Nanobody substitutions against a Bacillales GlcNAc-PI de-N-acetylase

Target enzyme, possibly a single domain: MLNAGNERILIIAPHSDDEVLGCGGLIERACGLGNQVKVVIAALGDTTFIHSGMKVTADIRKKELSDALSFLGCEDYEVMFEDKEGILDTIPQKQLVSKIDDILMNFKPSMVFIPYPSFHQDHKALFHACMASLRPQPHQNYKLIAMYEYPLIVWQYPRINNAGELFLDLSEKIEMKVKAMKMHVSQIRESQHLISPESIKKWAEKRGMENGCKYAEKYYILRAQLF

Starting nanobody: EVQLVESGGGLVQPGGSLRLSCAASGVTSSTYLVGWFRQAPGKGREFVATHIELPSGERTNYADSVKGRFTISRDNAGNSVYLQMNSLRAEDTAVYYCLFRVRSRRYPTGYYNYWGQGTQVTVSS

Folding the sequences together gives this model.
Amino acid sequence: MLNAGNERILIIAPHSDDEVLGCGGLIERACGLGNQVKVVIAALGDTTFIHSGMKVTADIRKKELSDALSFLGCEDYEVMFEDKEGILDTIPQKQLVSKIDDILMNFKPSMVFIPYPSFHQDHKALFHACMASLRPQPHQNYKLIAMYEYPLIVWQYPRINNAGELFLDLSEKIEMKVKAMKMHVSQIRESQHLISPESIKKWAEKRGMENGCKYAEKYYILRAQLF
Amino acid sequence: EVQLVESGGGLVQPGGSLRLSCAASGVTSSTYLVGWFRQAPGKGREFVATHIELPSGERTNYADSVKGRFTISRDNAGNSVYLQMNSLRAEDTAVYYCLFRVRSRRYPTGYYNYWGQGTQVTVSS
């Protein structure tokens, strides 16, 4: 699927770190195989953690994003909205769809990876906008449209039925994904947290067992075409 | 404007070695990725080796089938890429293509992809 090095892969993420949590293995593998990868972050702004009061600026978040992507072999990213983190649901859906349509038209991806929806308002709003933008139309050439996951978002959200399963074997590369997660320094969680570096490695091990390998990244197929 | 010239292919016995070269001229921007791909008769094109240059440093990747036998390298000027192929096997028989992915100065988030015309490698006793 990726071995010809001719795929154009678009990853759409609600916030910076979601691209590594859900697709860090994919980004590293696809870039290493000579494919072109673009990452879109829907919202990136200043963040204040409610319990600690600690503020993380958008500039810090952008630096972490750039470092993590560069480590994975990707330098092509863009941010849709600044200062809209946590409030994407307040933006008219038409505006979200229009920005995604422009990205699709300009990048012309062959494969699109969107977030599995969650109860977080930004994840839900972005998922619906992506689905609207990716509606079937004449002359589309998407080989694959899939949702990516990680424990925090799929654990609590109702299961989307009729999605196929897709696995990427990470047995040789899991440490690259873990290291990329640690480059989102401001987002590192304690070891028992569901999205800590340790927990993501455990999750990848569980997904590997489902695919007969030691570690895997899992996606859910929404639409795929054979050629 | 940009031209890629591949060389170094040919006929070799199993266990032998070849060195492929790809020389680029007319490249005026920095290069993001250089790589080698191959296509055997009746098969699709497949990845062999890539070298990615980023501010974080360089990355080299190899297909499992060639790991330990093939080495990708680049000259200091960045205008040539090489593939040293050792311990060649019959299954390495293919047309080998080089790729230069060059950063666009016109489109800050874009690349120009340049492919060589291909050079034949035949491994036969």

The site centres on target residues N3–N6, C31–Q36 and S70–Y77, where helices meet loops with exposed backbone. Numbering runs sequentially along each chain, and residues not marked as the target's belong to the binder. All structures and binding outcomes here are computed, not measured. Each design modifies the running best, initially the starting nanobody.

1. What does G57V+Y112E do, when neither G57 in CDR2 nor Y112 in CDR3 has a steady target contact? Prediction: It ranks better and becomes the running best. V57 packs against target F71 and E112 forms a salt bridge with target R8, although Y32 loses its hydrogen bond to target G73. Nonpolar packing, charge pairing or both may account for the gain.

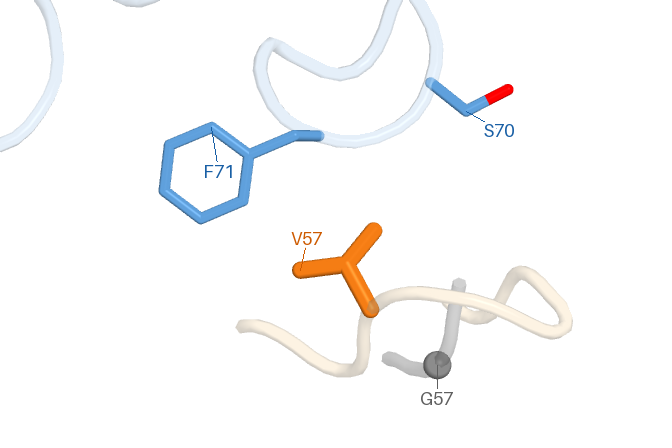
G57V beside target S70 and F71, with the old side chain gray, the new one orange and target residues blue. The close-ups each come from a single predicted structure, whose polar contacts are dashed; the discussion ignores those that don't recur across predictions.

2. How does T109N+N113R fare in CDR3, where T109 grazes target K38 and D76, and N113 hydrogen-bonds to target G34 and touches target Q36? Prediction: Predicted affinity falls sharply. N109 bonds to the backbone of target Y77, while R113 turns to target G5 and N6. Arginine may be too long to preserve the original contacts.

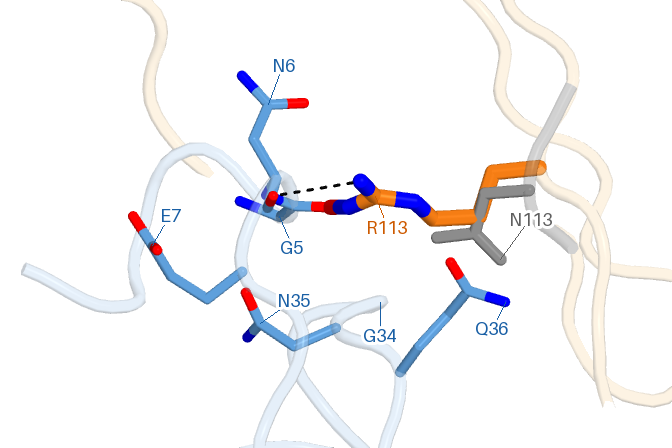
N113R with target G5, N6, G34 and Q36.

3. What follows from L33I+I52L, given that L33 in CDR1 rests on target G34 and I52 in CDR2 on target G73? Prediction: The design ranks far worse. L52 keeps its partner, but I33 only brushes target C31. Both substitutions preserve size, so branching probably matters against this glycine-rich surface.

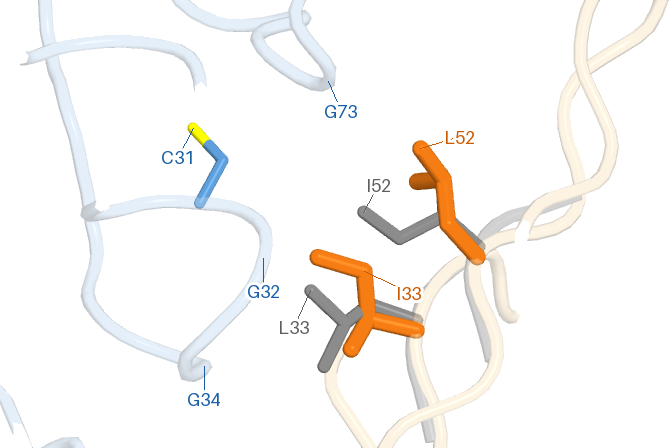
I52L and L33I with target C31, G32, G34 and G73.

4. In CDR2, V57 touches target F71, while R59 bonds to that residue's backbone and lies against target M176. What does V57I+R59L do? Prediction: It is predicted to weaken binding greatly, and no reliable pose emerges. Leucine cannot supply arginine's hydrogen bond, which is a plausible cause.

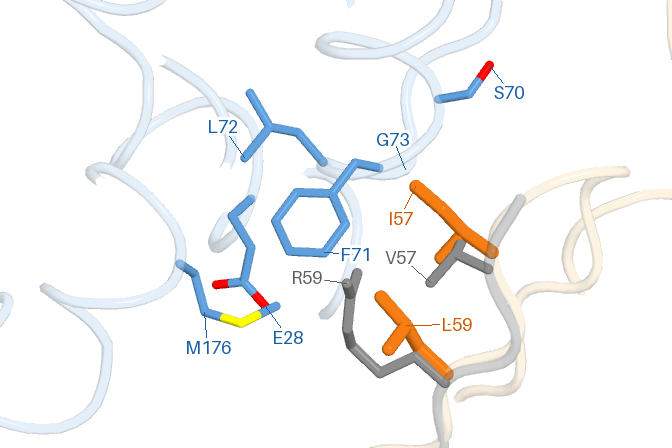
R59L and V57I laid onto the earlier design's pose, near target F71 and M176.

5. What about R101K+R106P in CDR3, where R101 bonds to the backbone of target G34 and N35, and R106 sits near the like-charged target R8 and K108? Prediction: It comes out far behind. K101 touches target G34 but bonds only to target N35, and P106 makes no lasting contact. The lost bond or proline's constraint on the loop may outweigh any relief of repulsion.

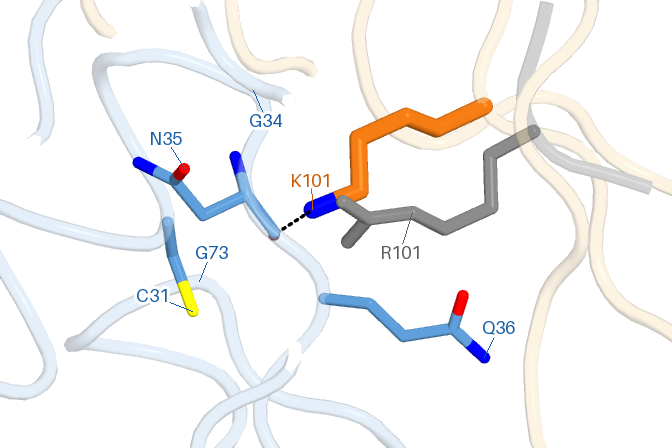
R101K with target G34, N35 and Q36.

6. In CDR3, G110 skims target D76, while Y111 leans on target E75 and bonds through its backbone to target Q36. How does G110R+Y111L compare? Prediction: The pair is predicted to be strongly deleterious. R110 bonds to the backbone of target N106, and L111 keeps the backbone bond but not the packing. Losing that packing or glycine's flexibility could be responsible.

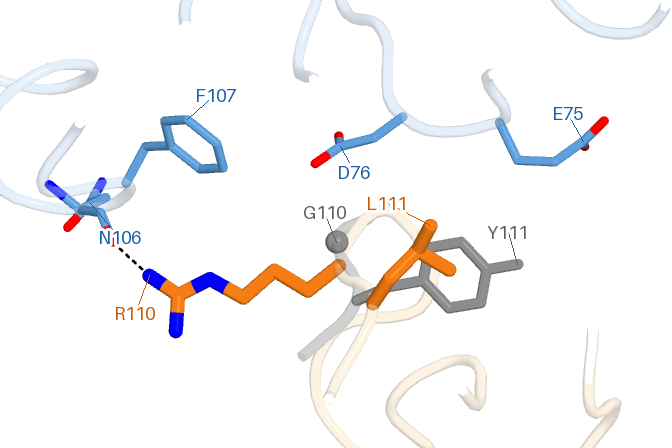
Y111L and G110R with target E75, D76, N106 and F107.

7. What happens with Y32I+G110S, when Y32 in CDR1 lies against target E75 and G110 hardly reaches target D76? Prediction: Predicted affinity falls steeply. I32 and S110 only graze those partners, although R59 and R103 gain salt bridges to target E28 and E75, respectively. Isoleucine's shorter reach or the loss of glycine may be the cost.

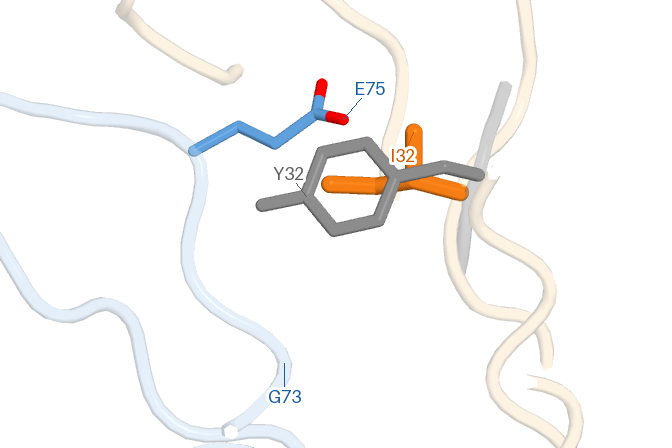
Y32I with target G73 and E75.

8. T50 in CDR2 bonds to the backbone of target G32, I52 touches target G73, and Y107 in CDR3 makes only glancing contacts. What does T50Q+I52H+Y107H bring? Prediction: It ranks far worse and cannot be placed on the target with confidence. Larger polar groups at 50 and 52 may fit poorly so close to the target's backbone.

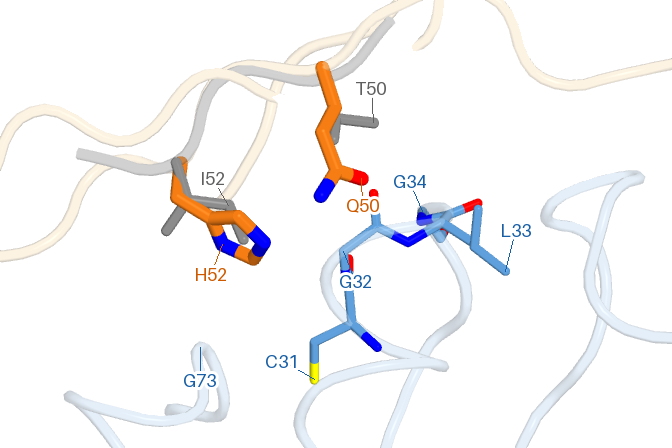
T50Q and I52H laid onto the earlier design's pose, near target C31, G32 and G73.

9. How does T50S+T109E fare, replacing the threonine that bonds to target G32 and the one that brushes target K38 and D76? Prediction: It is predicted to weaken binding severely, leaving the pose uncertain. Serine lacks a methyl group that may orient the hydroxyl, and E109 might be repelled by target D76.

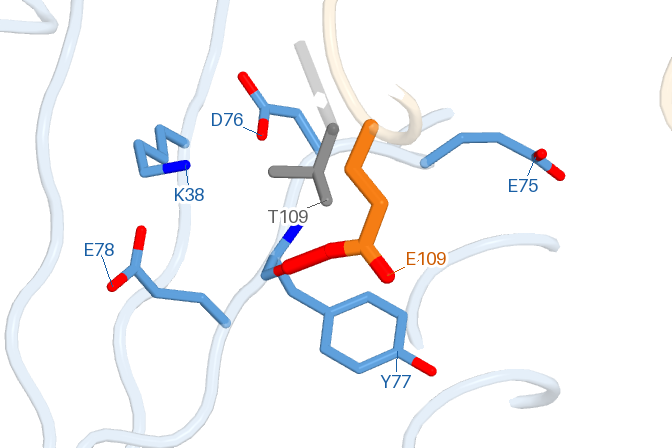
T109E with target K38, E75, D76 and E78.

10. What is the effect of Y111D+N113R, where both original residues engage target Q36, Y111 also meets target E75 and N113 bonds to target G34? Prediction: The design comes out far behind. D111 barely reaches the target, R113 bonds to target G5 instead, and R101 loses its bond to target G34. Aspartate probably sits poorly beside the acidic target E75 and D76.

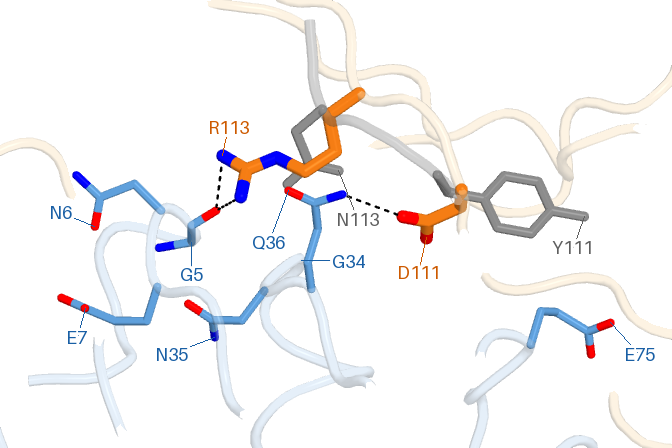
N113R and Y111D with target G5, G34, Q36 and E75.

11. R101 bonds to target G34 and N35, and T109 lightly touches target K38 and D76. Where does R101H+T109Q rank? Prediction: It ranks better and becomes the running best. H101 both bonds to and packs against target G34, L99 now meets that glycine too, and Q109 only grazes target D76. A compact ring may let CDR3 settle closer, though neither substitution is tested alone.

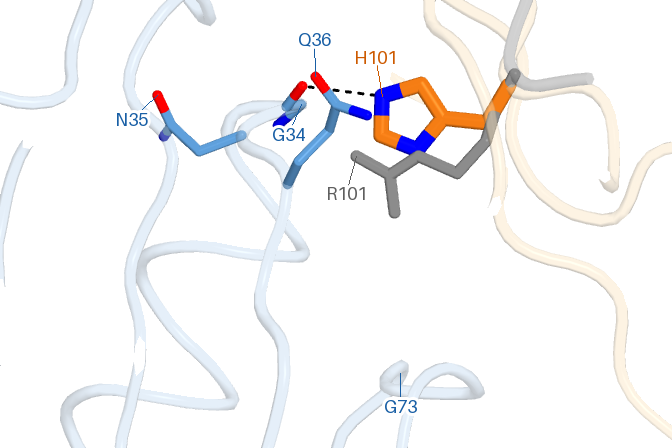
R101H with target G34, N35 and Q36.

12. What does I52M+L54H+Y111Q do, when I52 now just skims the target, L54 in CDR2 rests on target S70 and E75, and Y111 bonds to target Q36? Prediction: Predicted affinity falls a long way. M52 meets target G73 and H54 bonds to the backbone of target F71, but H54 leaves target E75 and Q111 loses the backbone bond. Those losses may outweigh the gains.

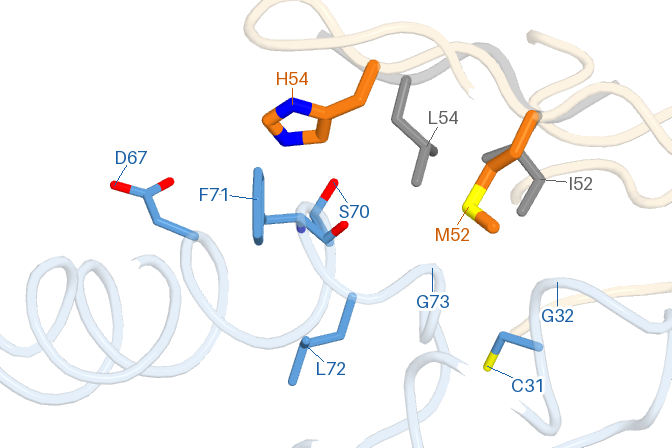
L54H and I52M with target S70, F71 and G73.

13. And L54H+L99S, with L54 against target S70 and E75, and L99 in CDR3 against target G34? Prediction: It is predicted to be highly deleterious. H54 bonds to target S70 and trades target E75 for target F71, while S99 has no steady contact. New polar bonds seem a poor replacement for leucine packing.

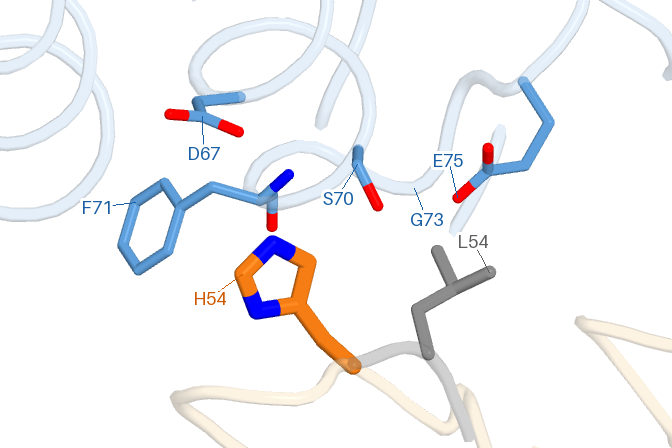
L54H with target S70, F71 and E75.

14. In CDR2, S56 brushes target S70, and V57 now only grazes target S70 and F71. What comes of S56G+V57I? Prediction: The pair is predicted to be neutral and is not kept. I57 packs against target F71, while G56 loses touch. A small packing gain may be offset by a looser loop.

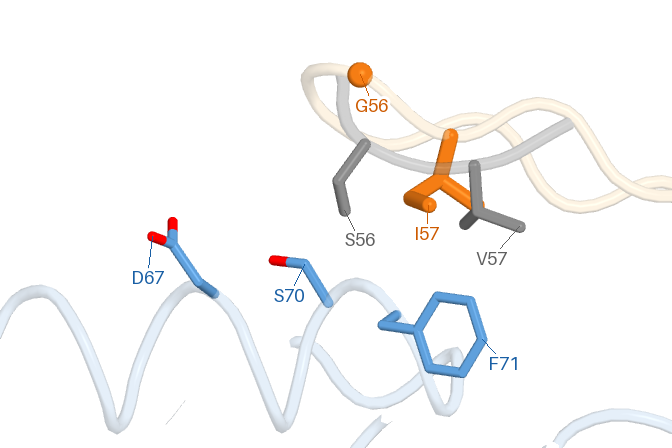
V57I and S56G with target D67, S70 and F71.

15. How does S56Q+H101Q compare, given that S56 scarcely meets target S70 and H101 bonds to and rests on target G34? Prediction: It ranks about the same, so the running best stands. Q56 bonds to target D67 and S70 and touches target F71 and M183, while Q101 bonds to the backbone of target G34 and N35. The contacts do not explain why nothing is gained.

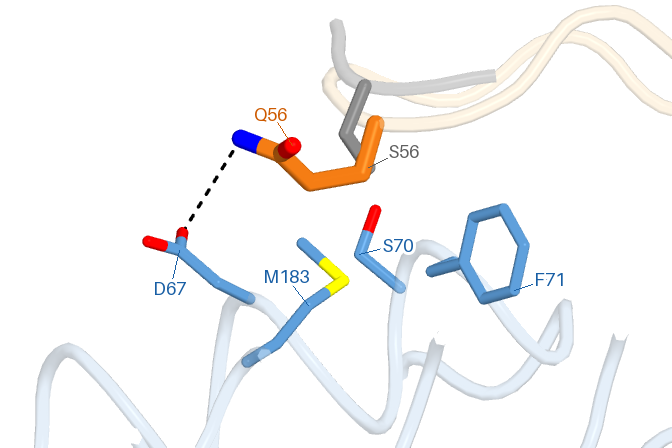
S56Q with target D67, S70, F71 and M183.

16. What about Y32I+R59H, where Y32 touches target E75, and R59 bonds to target F71 and lies on target M176? Prediction: It ranks far worse. Both new residues keep the packing, but H59 lacks the hydrogen bond. Histidine is probably too short to reach the target's backbone.

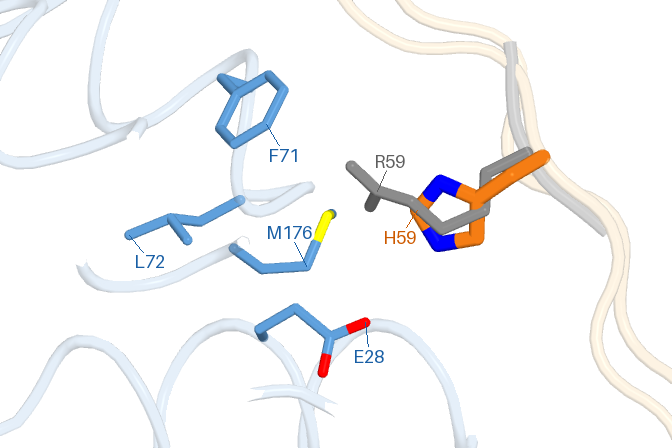
R59H with target E28, F71, L72 and M176.

17. Y32 rests on target E75, V57 skims target S70 and F71, and Y111 bonds to target Q36. What does Y32R+V57I+Y111L do? Prediction: It is predicted to strengthen binding and becomes the running best. R32 adds a salt bridge to target E75, I57 packs against target F71, and L111 retains the backbone bond. Charge pairing is a likely contributor, but it is not tested in isolation.

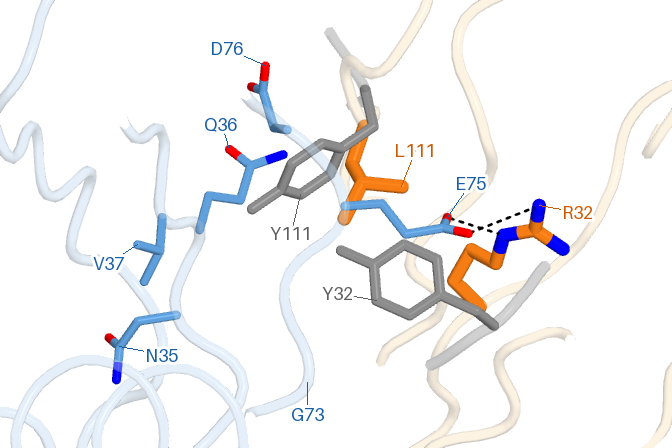
Y111L and Y32R with target Q36, E75 and D76.

Design 17 is the overall best, carrying Y32R+G57I+R101H+T109Q+Y111L+Y112E. It ranks far better than the start, and its interface is predicted with confidence.

Final nanobody: EVQLVESGGGLVQPGGSLRLSCAASGVTSSTRLVGWFRQAPGKGREFVATHIELPSIERTNYADSVKGRFTISRDNAGNSVYLQMNSLRAEDTAVYYCLFHVRSRRYPQGLENYWGQGTQVTVSS

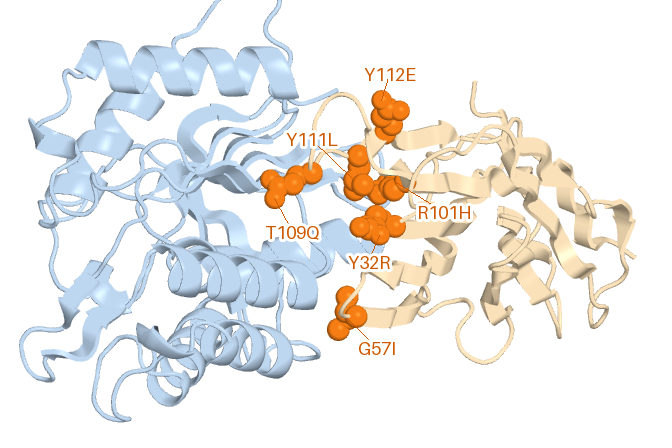
The final complex, with the target pale blue, the binder pale orange and side chains that differ from the start as orange spheres.

What does this target want from a binder? The predictions favor hydrogen bonds to its exposed backbone, surrounded by close packing. T50, R59 and H101 bond to target G32, F71 and G34, respectively, suggesting a short hydroxyl side chain at 50, a long donor at 59, and histidine or perhaps glutamine at 101. N113 and the backbone of L111 hold target Q36, while the unchanged framework residues F37, R45 and F47 engage target N3–G5.

For packing, the predictions favor leucines at 33 and 99 over target G34, leucine at 54 across target S70, G73 and E75, and valine or isoleucine at 57 against target F71. Arginine at 32 complements target E75. E112 pairs with target R8 when introduced, but that bridge is not among the final contacts.

The predictions disfavor designs that replace T50, I52, R59 or G110, or that carry isoleucine at 32, histidine at 54, aspartate or glutamine at 111, or arginine at 113. Each of these is tested only alongside other substitutions, so individual blame remains uncertain: V57I and Y111L each appear both in a design that ranks far worse and in the best one.